User: The surface this binder covers is made of loops, two strand edges and helical stretches, including the C-terminal helix, of a putative sigma-54 modulation protein from Flavobacteriaceae.

Target: MHINIQFVKIKNSDALAEFINQQLEKLQNKYEWLIRAEVFIKWESQAIGKDKICEIELSAPGPRIYAEARADNFELAVKNTVAELEQQLKKRKAVFQNH

Starting binder: MSEGEENEYIMFLLARLLRYEDAGGKDEKYKLTEEEKEVLRKAYEKRPDFMREFIDEEELYRLLQ

Predicted complex (target, then binder):
């Protein structure tokens, strides 16, 4: 899977990027039909609480899969986004396995 | 092979084809063999309703050229 990570109007973090790559590589190992991931890391500086945002769009056969999460830190936002993506991936896998 | 296993194989081949396209046709590890392309062609002939959930027929035809 090709992984593209964008830090939207915030400084890049090599540590966060590595964490994101590790999370998505684990996901691809379970769902080997994933093609591409577009990751957007955002900060809403004026928000009170849960101001760290992760948005991920996955390309796969069929419609694209999207999730987003807000948290008090970026790593938690990433983990929650990946968990939501996996719930949708389980459903997609069930669709083609049972068709 | 069960139908579920066949479906997963078809999806695996389709994903490799789409990865090859995403790489601009330049990553040989994703290139399908002629036998593998024929599996996808036959899948569309025999099970078009299944295949349409994952790829348009015109797009598949174009990619299998």
């Amino acid at each position: 899977m090709h992984i593209n990570i964008q830090f939207v109007k915030i400084k890049n973090s090599d540590a966060l990027a590595e964490f994101i790559n590790q999370q998505l590589e684990k996901l691809q190992n379970k769902y080997e039909w994933l093609i591409r991931a577009e990751v957007f890391i955002k900060w809403e500086s004026q928000a009170i609480g849960k101001d760290k945002i992760c948005e991920i769009e996955l390309s796969a056969p069929g419609p694209r899969i999207y999730a987003e999460a807000r948290a008090d830190n970026f790593e938690l936002a990433v983990k929650n986004t990946v968990a939501e993506l996996e719930q949708q991936l389980k459903k997609r896998k069930a669709v083609f396995q049972n068709h | 092979m069960s139908e579920g296993e066949e479906n997963e194989y078809i999806m695996f081949l389709l994903a490799r084809l789409l990865r090859y396209e995403d790489a601009g046709g330049k990553d040989e590890k994703y290139k399908l063999t002629e036998e593998e392309k024929e599996v996808l062609r036959k899948a569309y002939e025999k099970r078009p309703d299944f295949m349409r959930e994952f790829i348009d027929e015109e797009e598949l035809y174009r990619l299998l050229q």

How do the two meet?

Advisor: The 65-residue minibinder lays its first helix across the target's W33, I35, P61 and F96. Its third helix brings F50 and F54 against the target's F96. Every structure and binding effect described here is computed, not measured.

User: Would the binder change E3Q be a gain or a loss for binding?

Advisor: A predicted gain, making this mutant the incumbent, the best design so far and the base for further changes. Either side chain, early in the first helix, only grazes target H99, so the contacts do not explain it.

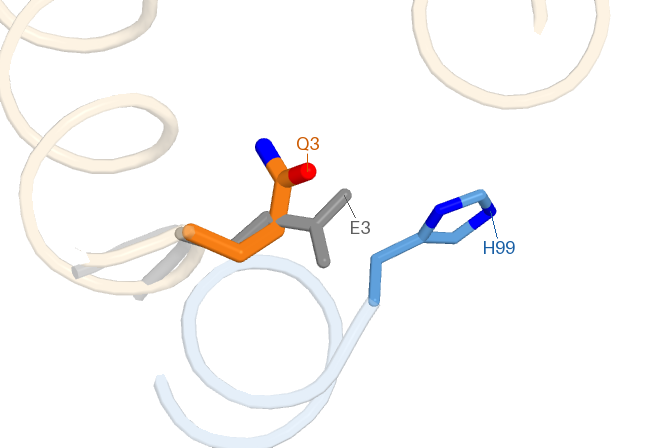
E3Q beside target H99, with the old side chain gray, the new one orange and target residues blue. The close-ups each come from a single predicted structure, whose polar contacts are dashed; the description keeps to bonds found in a majority of the models.

User: Which binds more strongly, R47K with F54Y or the incumbent?

Advisor: The incumbent, by prediction. Binder loop residue 47 loses its faint touch on target H99. Tyrosine at 54 still rests against target P61, G62 and F96, but loses the backbone hydrogen bond to G62. Either change could be responsible.

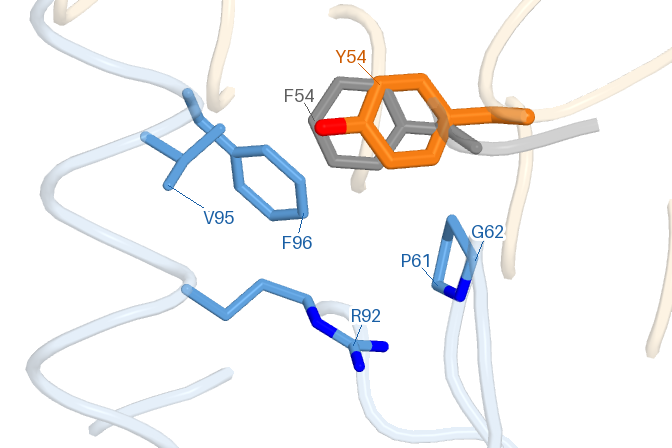
F54Y with target P61, G62, R92, V95 and F96.

User: Does R19E sacrifice binding strength?

Advisor: Yes, a great deal of predicted strength. In the first helix, arginine hydrogen-bonds to the backbone of target E32 and L34. Glutamate cannot donate those bonds and instead forms a salt bridge with target R36, which may draw the binder into a poorer position.

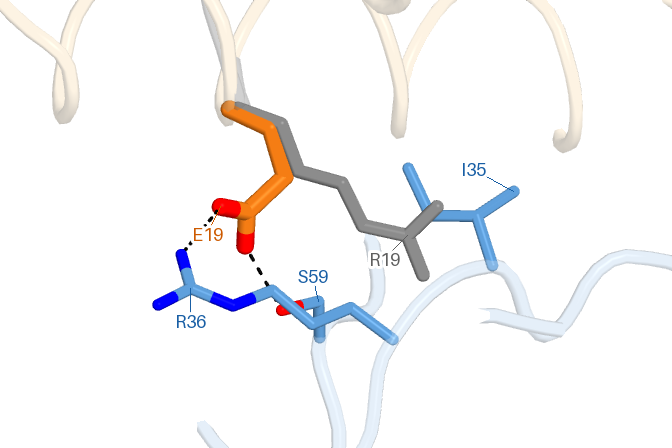
R19E with target I35, R36 and S59, the old binder overlaid on the new pose.

User: Is the mutant with N7D and R19W stronger or weaker?

Advisor: Much weaker, as modelled. Binder N7 normally hydrogen-bonds to the backbone of target F96, so both changes replace backbone partners. The mutant has no reliable placement on the target, leaving its contacts unknown and the blame undivided.

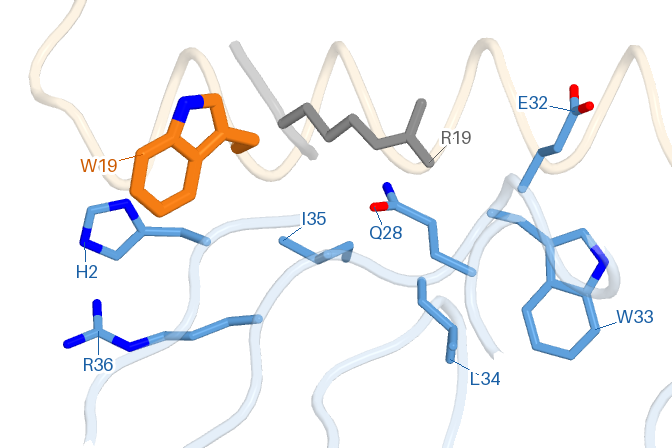
R19W near target E32, W33, L34, I35 and R36.

User: Would R19A likely compromise the binder's hold?

Advisor: Unlikely; the predicted hold is about the same, and the incumbent stays. Alanine gives up the backbone bonds and merely brushes target H2 and I35. Those bonds thus seem dispensable, suggesting that glutamate's penalty comes from its charge.

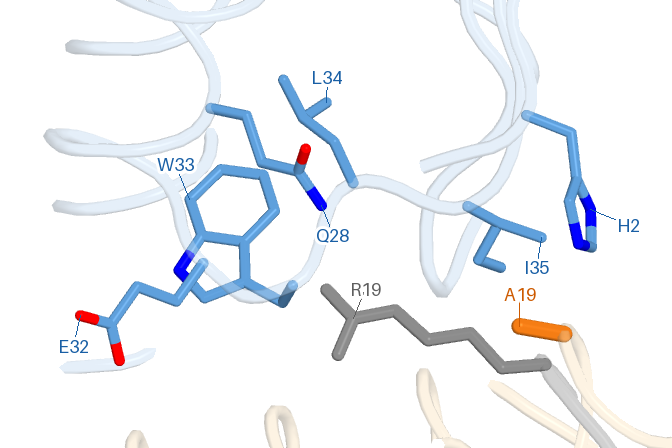
R19A near target H2, E32, L34 and I35.

User: What is the binding consequence of N7M with F54T?

Advisor: Sharply reduced binding is predicted. Methionine still touches target F96 but cannot make asparagine's hydrogen bond. Threonine keeps target P61 while losing G62 and F96. Both losses plausibly matter.

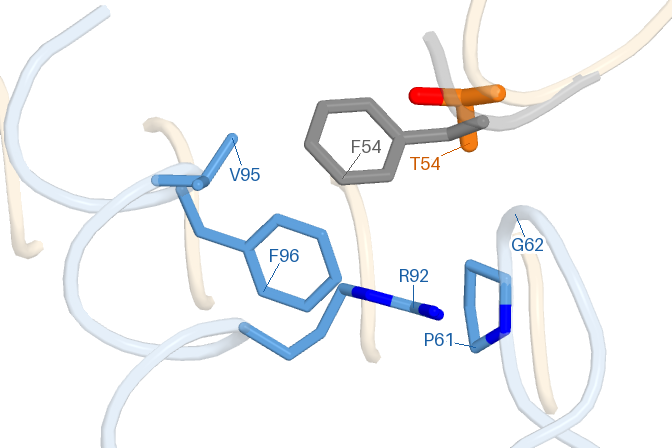
F54T with target P61, G62 and F96.

User: Would L18F with D49A be a gain or a loss?

Advisor: A large predicted loss. Phenylalanine in the first helix meets target I35 and P61 just as leucine does, and alanine in the third drops only a glancing contact with target H99. The contacts offer no clear cause.

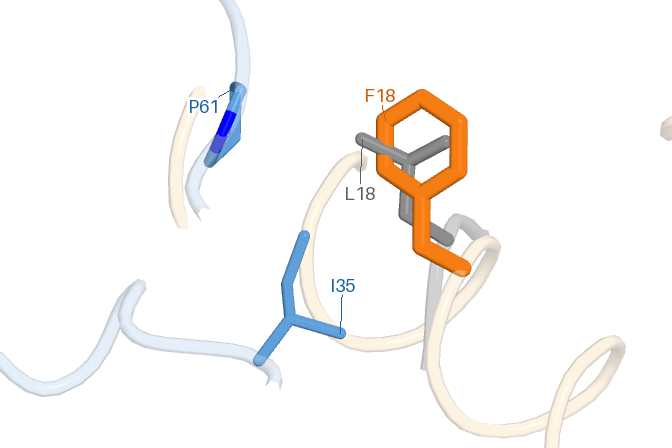
L18F with target I35 and P61.

User: How does F12L rank against the incumbent?

Advisor: The mutant appears far stronger in the prediction and becomes the incumbent. Phenylalanine at this first-helix position makes no lasting contact, whereas leucine settles against target E32 and W33. Its smaller, branched side chain probably fits better beside the tryptophan ring.

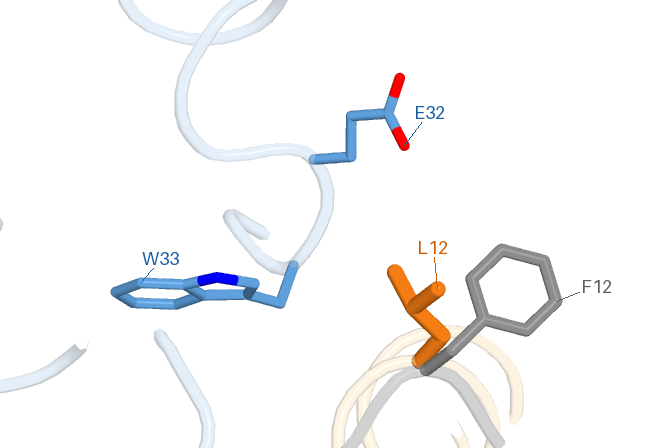
F12L with target E32 and W33.

User: Does N7E give up binding strength?

Advisor: Yes, computed strength falls steeply. In the incumbent, asparagine hydrogen-bonds to the backbone of target F96 and H99. Glutamate stays against F96 but makes neither bond, suggesting that this spot needs a neutral hydrogen-bond donor.

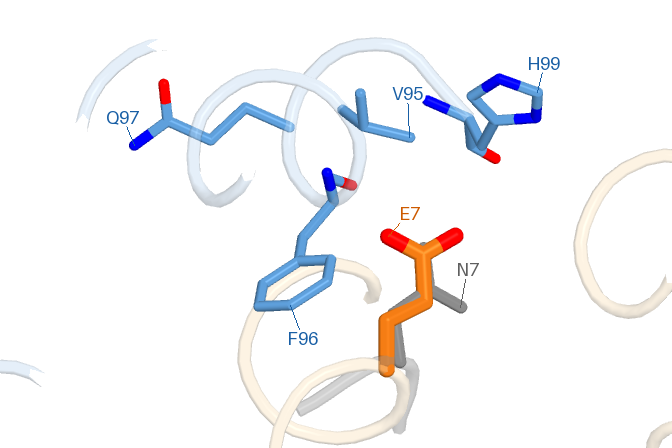
N7E with target V95, F96, Q97 and H99.

User: Stronger or weaker for E8R with R47E?

Advisor: Stronger, by prediction, and both changes join the incumbent. Binder R8 keeps its contact with target F96 and adds a salt bridge to target E32. Binder E47 lies against target H99 and hydrogen-bonds to it, where arginine only skims it. Either new pairing could supply the gain.

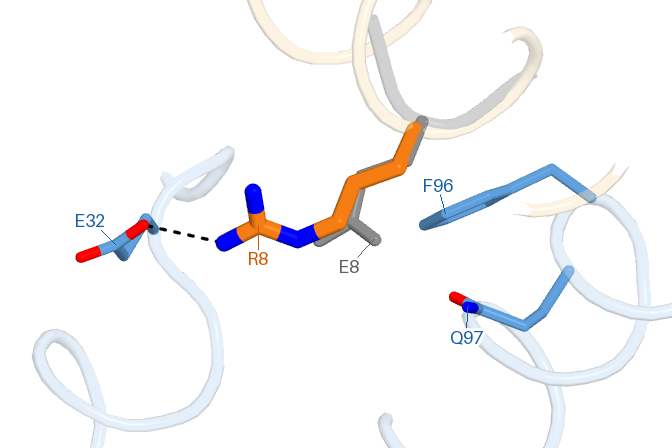
E8R with target E32, F96 and Q97.

User: Would L12M with F54V likely loosen the hold?

Advisor: Yes, severely in the model. Methionine keeps target E32 but loses W33. Valine retains target P61, F96 and the backbone bond to G62, but no longer reaches R92 or V95. Both patches thin out together, so their shares are unclear.

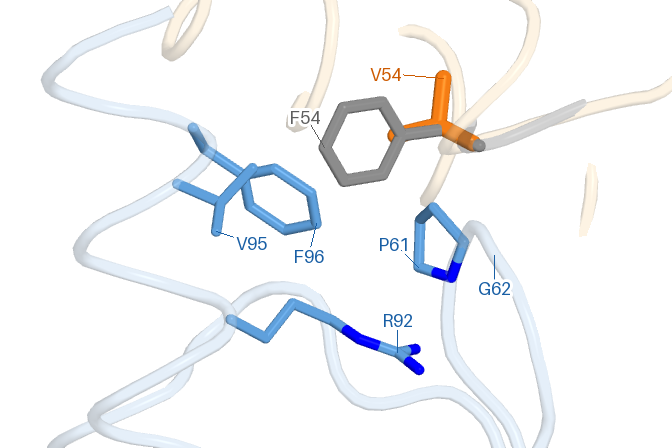
F54V with target P61, G62, R92, V95 and F96.

User: Sum up what F54L does to binding.

Advisor: It reduces predicted binding. Leucine keeps target P61 and the backbone bond to G62, but loses R92, V95 and F96. Being hydrophobic seems insufficient here: phenylalanine's ring probably spans the gap between the target's loop and helix.

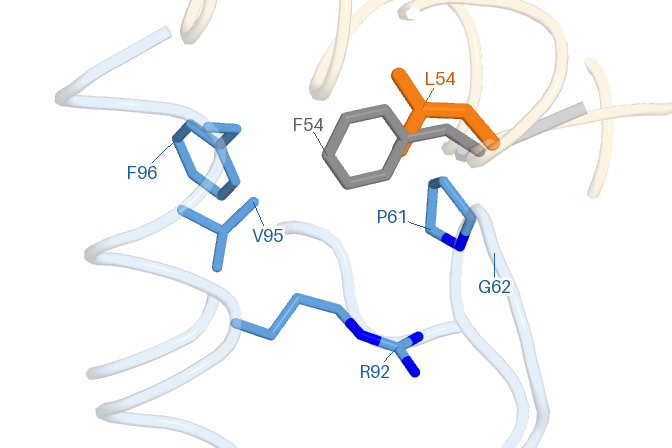
F54L with target P61, G62, R92, V95 and F96.

User: Is L18Q a gain or a loss?

Advisor: Neither, as computed, so leucine stays. Glutamine loses target P61 but still leans on I35, suggesting that this position can accommodate a polar tip.

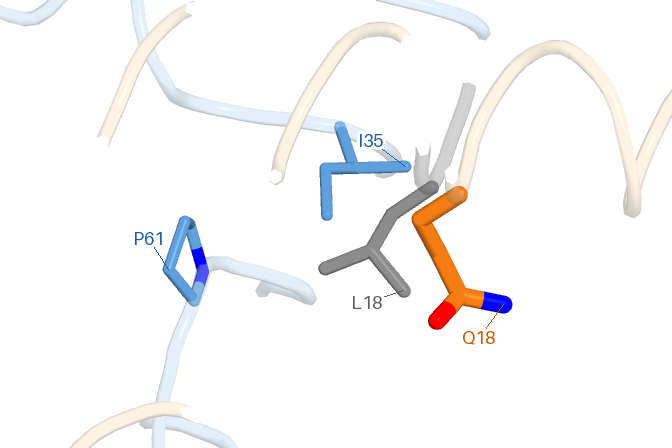
L18Q with target I35 and P61.

User: Rank M11H against the incumbent.

Advisor: They look equivalent in predicted binding, and methionine stays. From the first helix, methionine touches target F96, while histidine also reaches W33 and P61 and hydrogen-bonds to Q97. However, binder N7 shifts from target F96 to Q97, which may offset the additions.

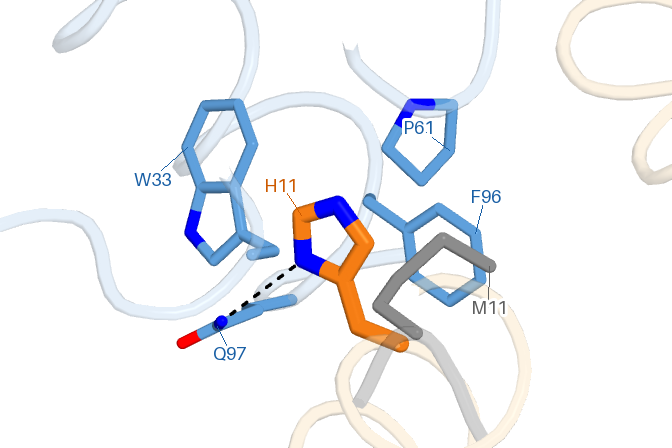
M11H with target W33, P61, F96 and Q97.

User: Does A15P sacrifice strength?

Advisor: Yes, the expected cost is large. Alanine nestles against target W33 and P61, while proline keeps only W33. Proline lacks a backbone amide hydrogen and probably distorts the first helix, consistent with binder N7 losing target F96 and binder R8 losing its salt bridge.

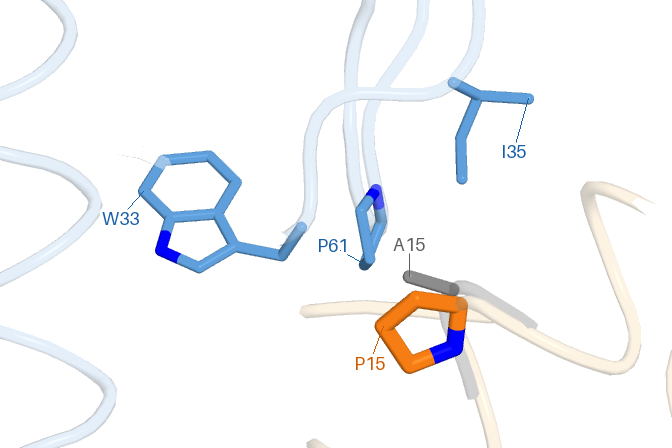
A15P with target W33, I35 and P61.

User: Is A15P with F54H stronger or weaker?

Advisor: Far weaker than the incumbent, by prediction. Both changes replace partners of target P61, and no dependable bound arrangement emerges. A15P is already very costly alone, so histidine's effect cannot be judged.

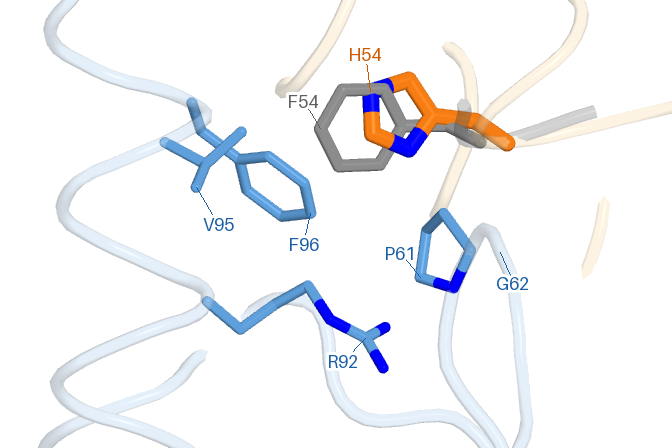
F54H with target P61, G62 and F96.

User: Would L18E likely compromise the hold?

Advisor: Unlikely; the modelled hold is about the same, and the incumbent remains. Like glutamine, glutamate keeps target I35 and loses P61, perhaps because its carbon stem provides enough contact.

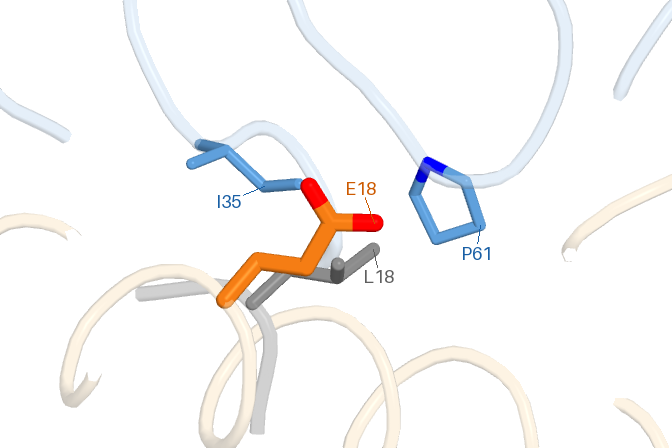
L18E with target I35 and P61.

User: How would you summarise L18E with E47H?

Advisor: Greatly reduced binding, as predicted. Binder E18 again touches target I35, but histidine at 47 loses both the hydrogen bond and the contact with target H99. Since L18E alone is tolerated, E47H is the likely cause, at least in this pairing.

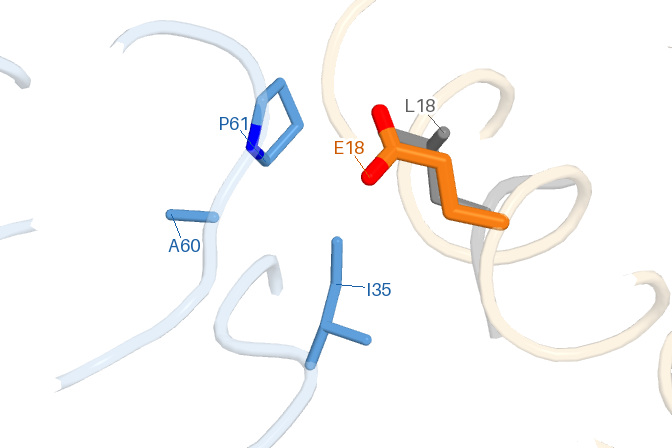
L18E with target I35, A60 and P61.

User: Which design is best overall, and what does this target want?

Advisor: The incumbent carrying E3Q, E8R, F12L and R47E, which is predicted to bind far better than the start.

Final binder: MSQGEENRYIMLLLARLLRYEDAGGKDEKYKLTEEEKEVLRKAYEKEPDFMREFIDEEELYRLLQ

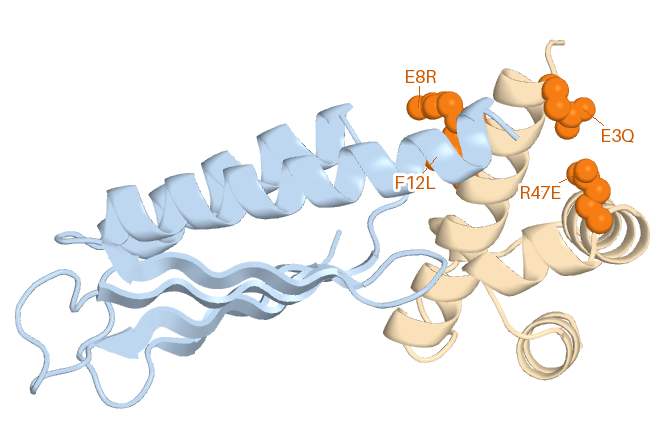
The final complex, with the target pale blue, the binder pale orange and side chains that differ from the start as orange spheres.

The predictions favor a closely fitted hydrophobic center: leucine at binder position 12 against target W33, alanine at 15 against target W33 and P61, and phenylalanine at 54 linking target P61 and G62 to F96. Around it they favor specific polar partners: asparagine at 7 for the target's C-terminal backbone, and arginine at 8 together with glutamate at 47 for target E32 and H99.

The binder has more latitude elsewhere, with histidine at 11, glutamine or glutamate at 18 and alanine at 19 each leaving predicted binding about level. The predictions disfavor glutamate at 7 or 19, proline at 15 and leucine at 54. Other replacements at 54 also fare poorly, though each comes with a second change.